A binder for this site on a tetratricopeptide repeat protein from Nitrososphaerota had to cover exposed nonpolar side chains while accommodating the charged residues among them. Leucine, valine and proline lay beside aspartate and lysine on the target's helices and loops, and burying such charges without a partner is costly.

Target sequence: MTKKSPNSKKDAVYAKDESAYKNDDKKELVRLLSSGSRFYDDGKYPEAISEFDKALAIAPDDPIALSNKAGALIEMSQYEKAVPLLDKALTVDPLMASALYNKAAYLSLMGEINESLSYLERAIKINPDMAKLAKNDKDFLYVRNLPGFSVIVD

Starting minibinder sequence: MEEKKIELFKKAREKVKELYKEYGVDPDKMVEFGQSFNFEKDILKLYSPKGIKEIPVPFSDLEEFEKYMKELLKKIKDYLKEVLEELKK

Modelled complex:
Amino acid sequence: MTKKSPNSKKDAVYAKDESAYKNDDKKELVRLLSSGSRFYDDGKYPEAISEFDKALAIAPDDPIALSNKAGALIEMSQYEKAVPLLDKALTVDPLMASALYNKAAYLSLMGEINESLSYLERAIKINPDMAKLAKNDKDFLYVRNLPGFSVIVD
Amino acid sequence: MEEKKIELFKKAREKVKELYKEYGVDPDKMVEFGQSFNFEKDILKLYSPKGIKEIPVPFSDLEEFEKYMKELLKKIKDYLKEVLEELKK
């Protein structure tokens, strides 16, 4: 999904009759998420953010849109704008691996080492593929040599 | 979050990923297929090129979630069949 594509995979379950949008809006939301993800993968972060903003206009609490926009903002070093989006996504889905991962990356860059590793460990427990991603992620460069990091990712 | 809950959701995610792969899609590699959890509203969203399907899920009740798992996988399977059939048109 994002360039640091922590693979925002979600586990499954039920529909209540709570649709908040029309059928055409549901299709457009998916198209915007897909388009934004493609821009992100191409390194076109302002374009990705524009698509995710359009998605959020349709579904303001969509955790995929929130987390992906935050990821694009992080790639542009706009962390202060990203953090509220991550926190909102984690309020909706506390087990969202991509949001946990991006929060860990932010905290690493801010020098909040213990909190960063706590979030990273939570992300990896949910999606173990993120351990490999974290090893190669420059946002974790300053924690990479610490025993706490090695325990989590190895 | 409880370690037991995390392990249950991890296992469920793996089963769903296997199901998607049986239908020729891999949500890790296809941006138009995916899912998201809303633990505040007990809703699972399934994303596809045909839109979004919302399924109510007892995330707040671990015992009920565990009992519901087979029914949930069947609902996801049925949805994937429907979407993929429509996309062939």

All structures and effects on binding were computed, and none was tested experimentally.

The F9Y/Q35M/K41P/E54Q substitutions greatly reduced predicted affinity relative to the starting sequence, which remained the working design. Binder F9 had rested against target L95, while the other replaced residues made little or no contact. The mutant could not be placed reliably on the target, so its contacts offered no explanation.

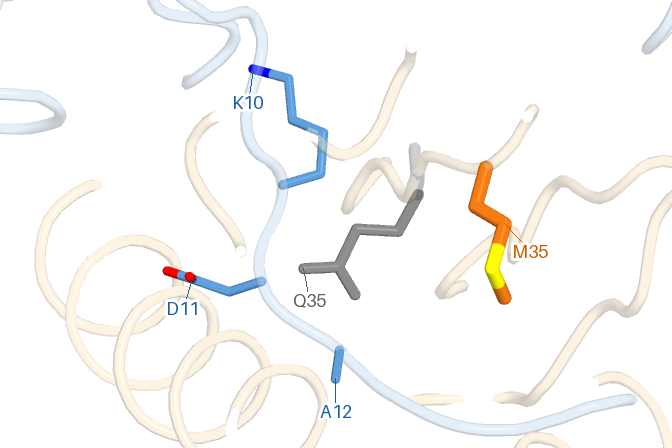
Q35M is overlaid on the earlier pose, with the old side chain gray, the new one orange and target K10, D11 and A12 blue. These views use one predicted model apiece and draw its polar contacts as dashes; the text counts only contacts that most of the models share.

P56R yielded a binder predicted to grip the target more firmly, and it became the working design. Neither side chain at this strand position made lasting target contact, suggesting an indirect effect. The binder shifted, bringing its V31 against target L33 and forming a backbone hydrogen bond from its F37 to target D93, although its E32 lost a salt bridge with target R38.

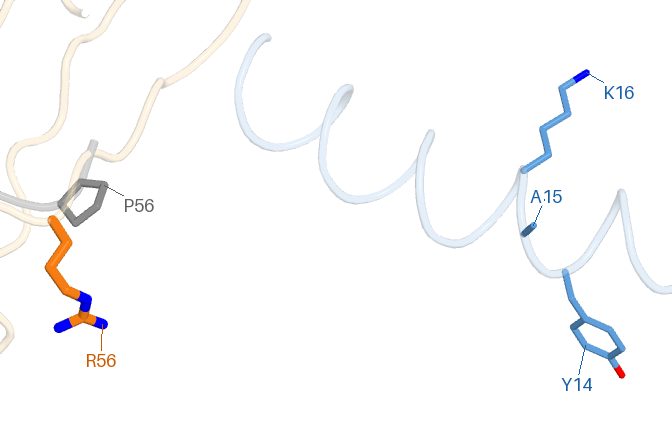
P56R is shown with target Y14, A15 and K16.

R13W/E32M/N38L/F39I was flagged as probably far looser than the working design in the model. Binder W13 lost the arginine's salt bridge with target D93 and its contact with L95. Binder I39 still met target L95 but lacked the phenylalanine's contact with P94 and its backbone hydrogen bond with V92. Either change could have outweighed the closer packing of binder M32 against target V30.

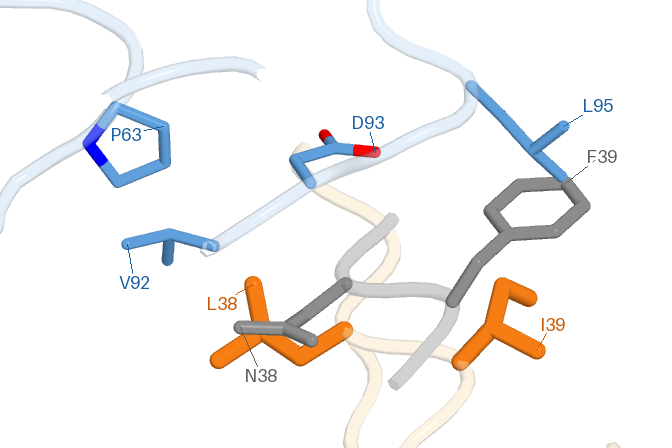
F39I and N38L are shown with target P63, V92, D93 and L95, with the old binder overlaid on the new pose.

The F9L mutant was predicted to lose affinity. In the binder's first helix, leucine settled against target L95, which phenylalanine had only grazed, and binder I6 and K10 reached target K125 and P128, respectively. These added contacts did not explain the loss.

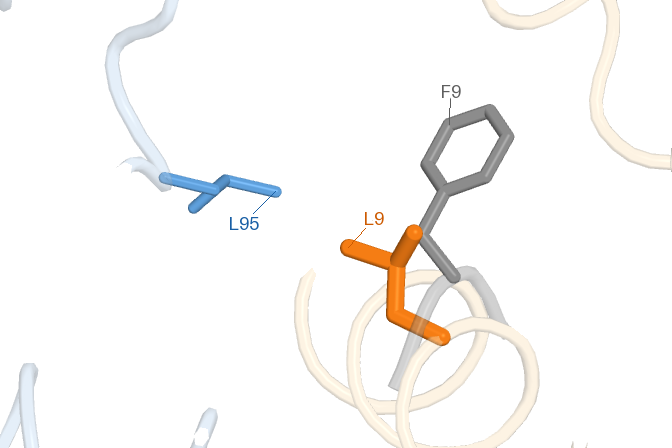
F9L is shown with target L95, with the old binder overlaid on the new pose.

The F9Y/Q35M/K50L/R56P substitutions enhanced predicted affinity and were carried forward, restoring the original proline. None of the new side chains engaged the target closely, and L50, in a binder loop, only brushed target N23 and K27. Elsewhere, binder K45 regained a salt bridge with target D62, and binder K10 met target L95. Removing a positive charge near target K27 may have helped, but no mutation was isolated. Because F9Y and Q35M were tolerated here, K41P or E54Q became the likelier cause of the first mutant's decline.

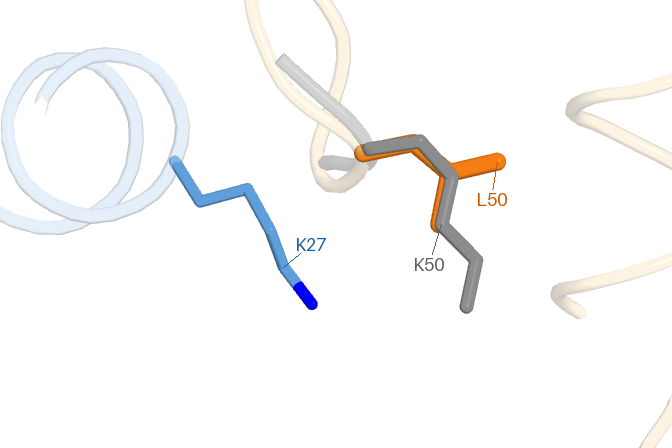
K50L is shown with target K27.

K29T/E32S/Y47F/S48D yielded a binder expected to grip far less firmly than the new working design. Binder T29 could not keep the lysine's salt bridge with target D129. On the binder's second strand, F47 retained contact with target L33 and I64 but lost the tyrosine's packing against V30 and its hydrogen bond to D62. The pose also moved, and the individual effects could not be separated.

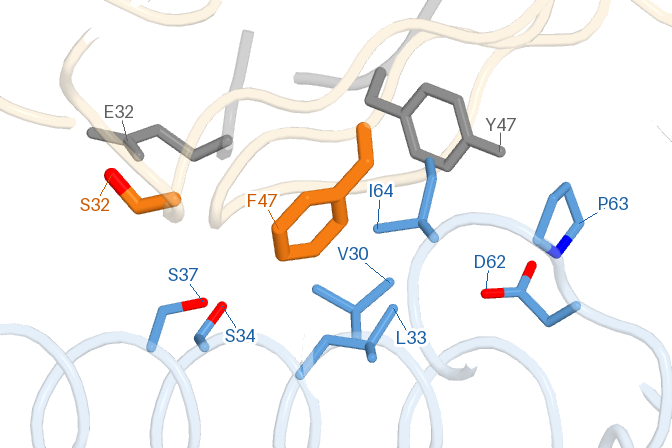
Y47F and E32S are shown with target V30, L33, S34, S37, D62 and I64.

Y47F alone was modelled as probably far looser than the working design. The ring still lay against target V30, L33 and I64, but the hydrogen bond to target D62 disappeared and the binder shifted. In this background, the hydroxyl appeared to position the ring where a nonpolar patch bordered a carboxylate.

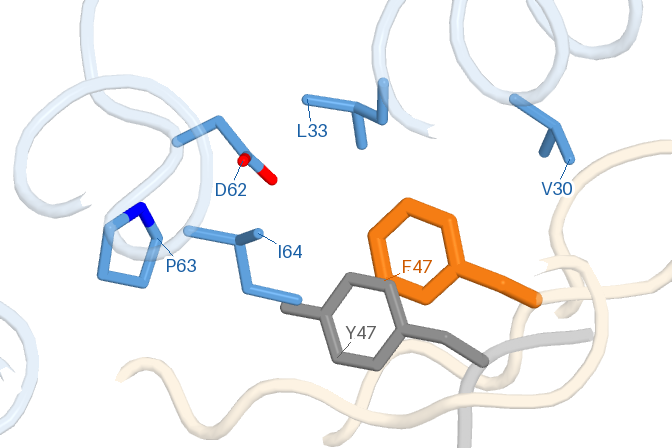
Y47F is shown with target V30, L33, D62, P63 and I64.

The F39Q mutant was predicted to lose much of its affinity. In a binder loop, F39 had covered target D93, P94 and L95 while forming a backbone-to-backbone hydrogen bond with target V92. Glutamine kept only the P94 contact. New salt bridges from binder E3 and K17 to target K125 and D129, respectively, evidently did not compensate.

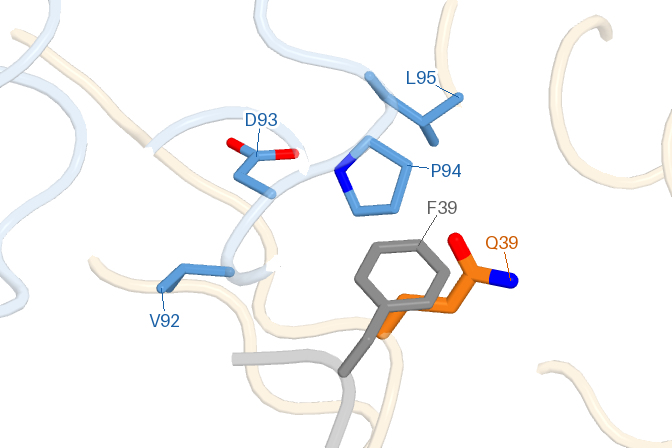
F39Q is shown with target V92, D93, P94 and L95.

The F39N substitution was roughly neutral for predicted affinity and was not adopted. Like glutamine, asparagine packed only against target P94, but it preserved the backbone hydrogen bond with V92. Binder I6 also moved against target P94 and L95. The comparison suggested that the backbone pairing mattered more than the aromatic ring, particularly when another residue supplied the packing.

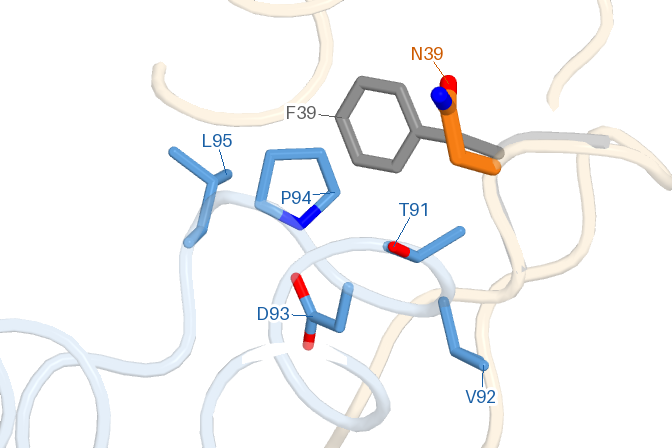
F39N is shown with target T91, V92, D93, P94 and L95.

R13Q/K17R/Y47N/L50V yielded a binder computed to grip about as firmly as the working design, which was retained. Binder N47 touched only target V30, without the hydrogen bond to D62. However, binder Q13 and R17 formed hydrogen bonds to the target backbone at L95 and I126, respectively. These and other new contacts may have offset the loss, so the tyrosine was not indispensable in every background.

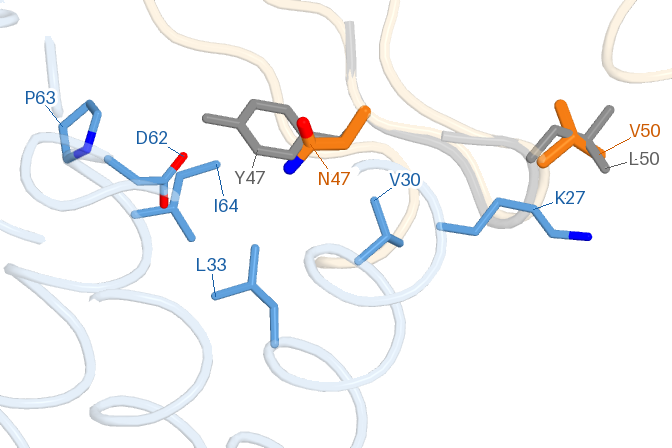
Y47N and L50V are shown with target K27, V30, L33, D62 and I64.

R13D/K29R/G51A/I52M was flagged by the prediction as probably looser. Binder D13 lost contact with target I126, whereas binder R29 maintained the salt bridge with target D129. On the binder's third strand, M52 gave up target V30 but reached Y21 and paired with the backbone of K26, while binder A51 pressed against target K26 and K27. The accompanying shift drew binder V31 away from target L33 and S34, which may have outweighed these gains.

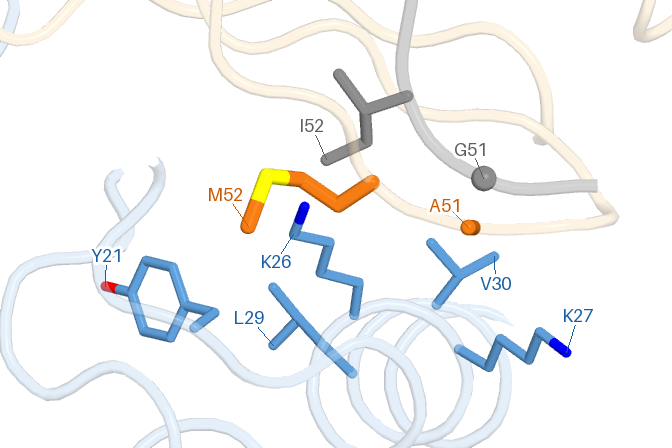
I52M and G51A are shown with target Y21, K26, K27, L29 and V30.

The S36R mutant was expected to lose affinity sharply. Serine on the binder's first strand had only skimmed target P63, D93 and M96, whereas arginine lay against P63, I64 and M96. Binder R13 and D28 meanwhile lost their respective contacts with target I126 and N127, suggesting that the added bulk disturbed the fit elsewhere.

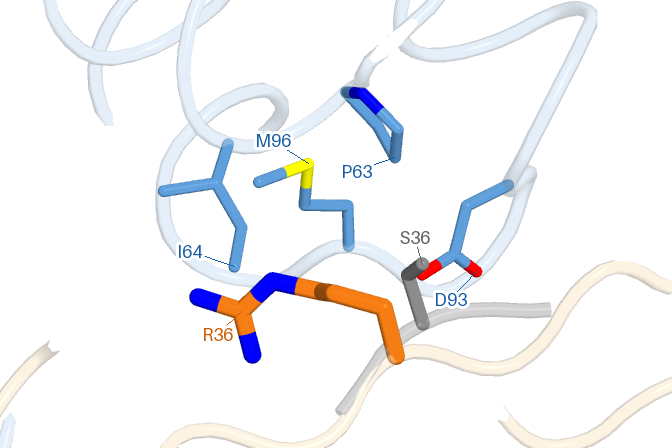
S36R is shown with target P63, I64, D93 and M96.

The V31N substitution greatly reduced predicted affinity. Valine in this binder loop had nestled against target L33 and S34, but asparagine made only marginal contact with S34 and R38. The binder moved, and its K29 lost the salt bridge with target D129. A polar amide was probably a poor partner for the leucine surface.

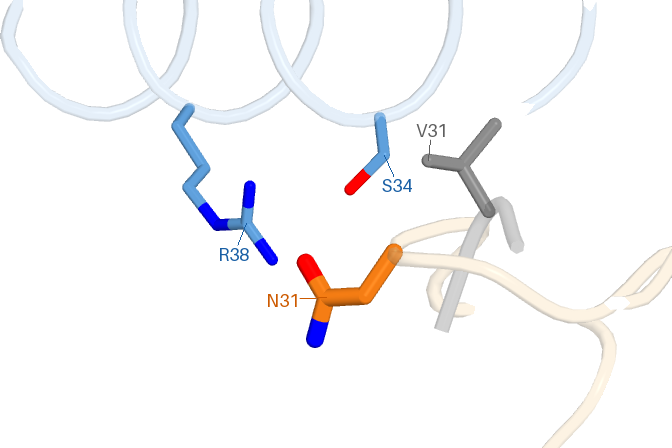
V31N is shown with target S34 and R38, with the old binder overlaid on the new pose.

S36N yielded a binder predicted to grip much less firmly. Asparagine made closer contact with target P63 and D93, but binder F39 lost contact with D93, and binder R13 and K29 disengaged from target I126 and D129. Even a modest, uncharged enlargement therefore seemed too much for this position.

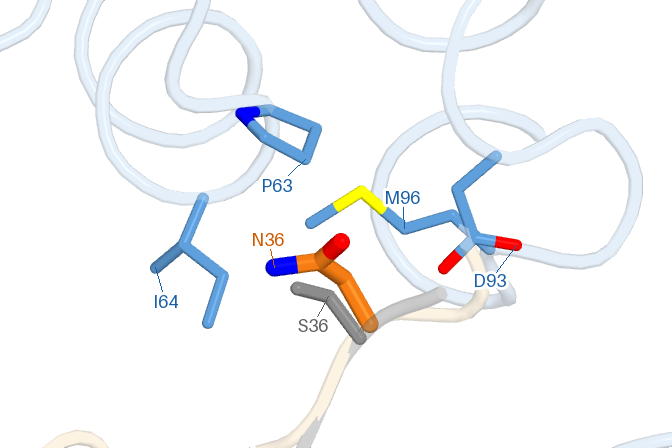
S36N is shown with target P63, I64, D93 and M96.

E32S/M35E/S36F/K70E was modelled as probably far looser than the working design. The replaced residues had made at most light contact, and no dependable bound arrangement emerged for the mutant. Crowding by binder F36 would fit the other results at that position, although the charge changes could also have contributed.

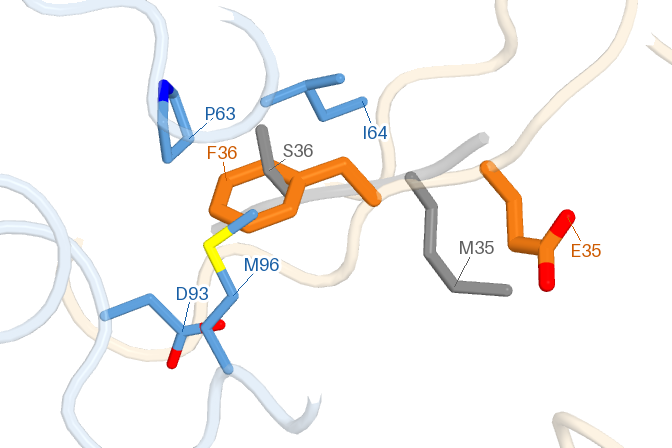
S36F and M35E are shown with target P63, I64, D93 and M96.

The best design overall differed from the start by F9Y/Q35M/K50L. It was predicted to bind far better than the starting binder, through a confidently modelled interface.

Final sequence: MEEKKIELYKKAREKVKELYKEYGVDPDKMVEFGMSFNFEKDILKLYSPLGIKEIPVPFSDLEEFEKYMKELLKKIKDYLKEVLEELKK

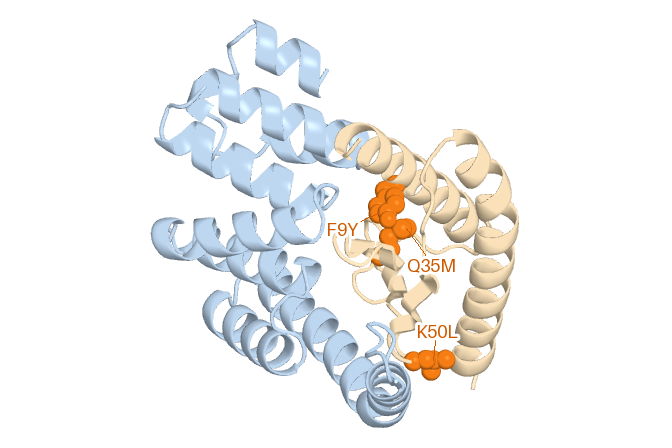
The final complex is shown with the target pale blue, the binder pale orange and the side chains that differ from the start as orange spheres.

Taken together, the predictions favored nonpolar side chains against the target helix bearing L29, V30 and L33, supplied by binder V31, Y47 and I52. Tyrosine also offered a hydroxyl to target D62, and its replacement was tolerated only alongside other mutations. Binder position 39 needed a residue that preserved the backbone hydrogen bond with target V92, as phenylalanine and asparagine did, while binder position 36 favored a small serine. The preferred design placed binder K29 and K45 opposite target D129 and D62, binder R13 against target I126, and an uncharged residue near target K27, although their separate contributions were not established. The predictions disfavored enlarging binder S36, making V31 polar or removing only the Y47 hydroxyl, and extra local contact brought no benefit when it unsettled the rest of the interface.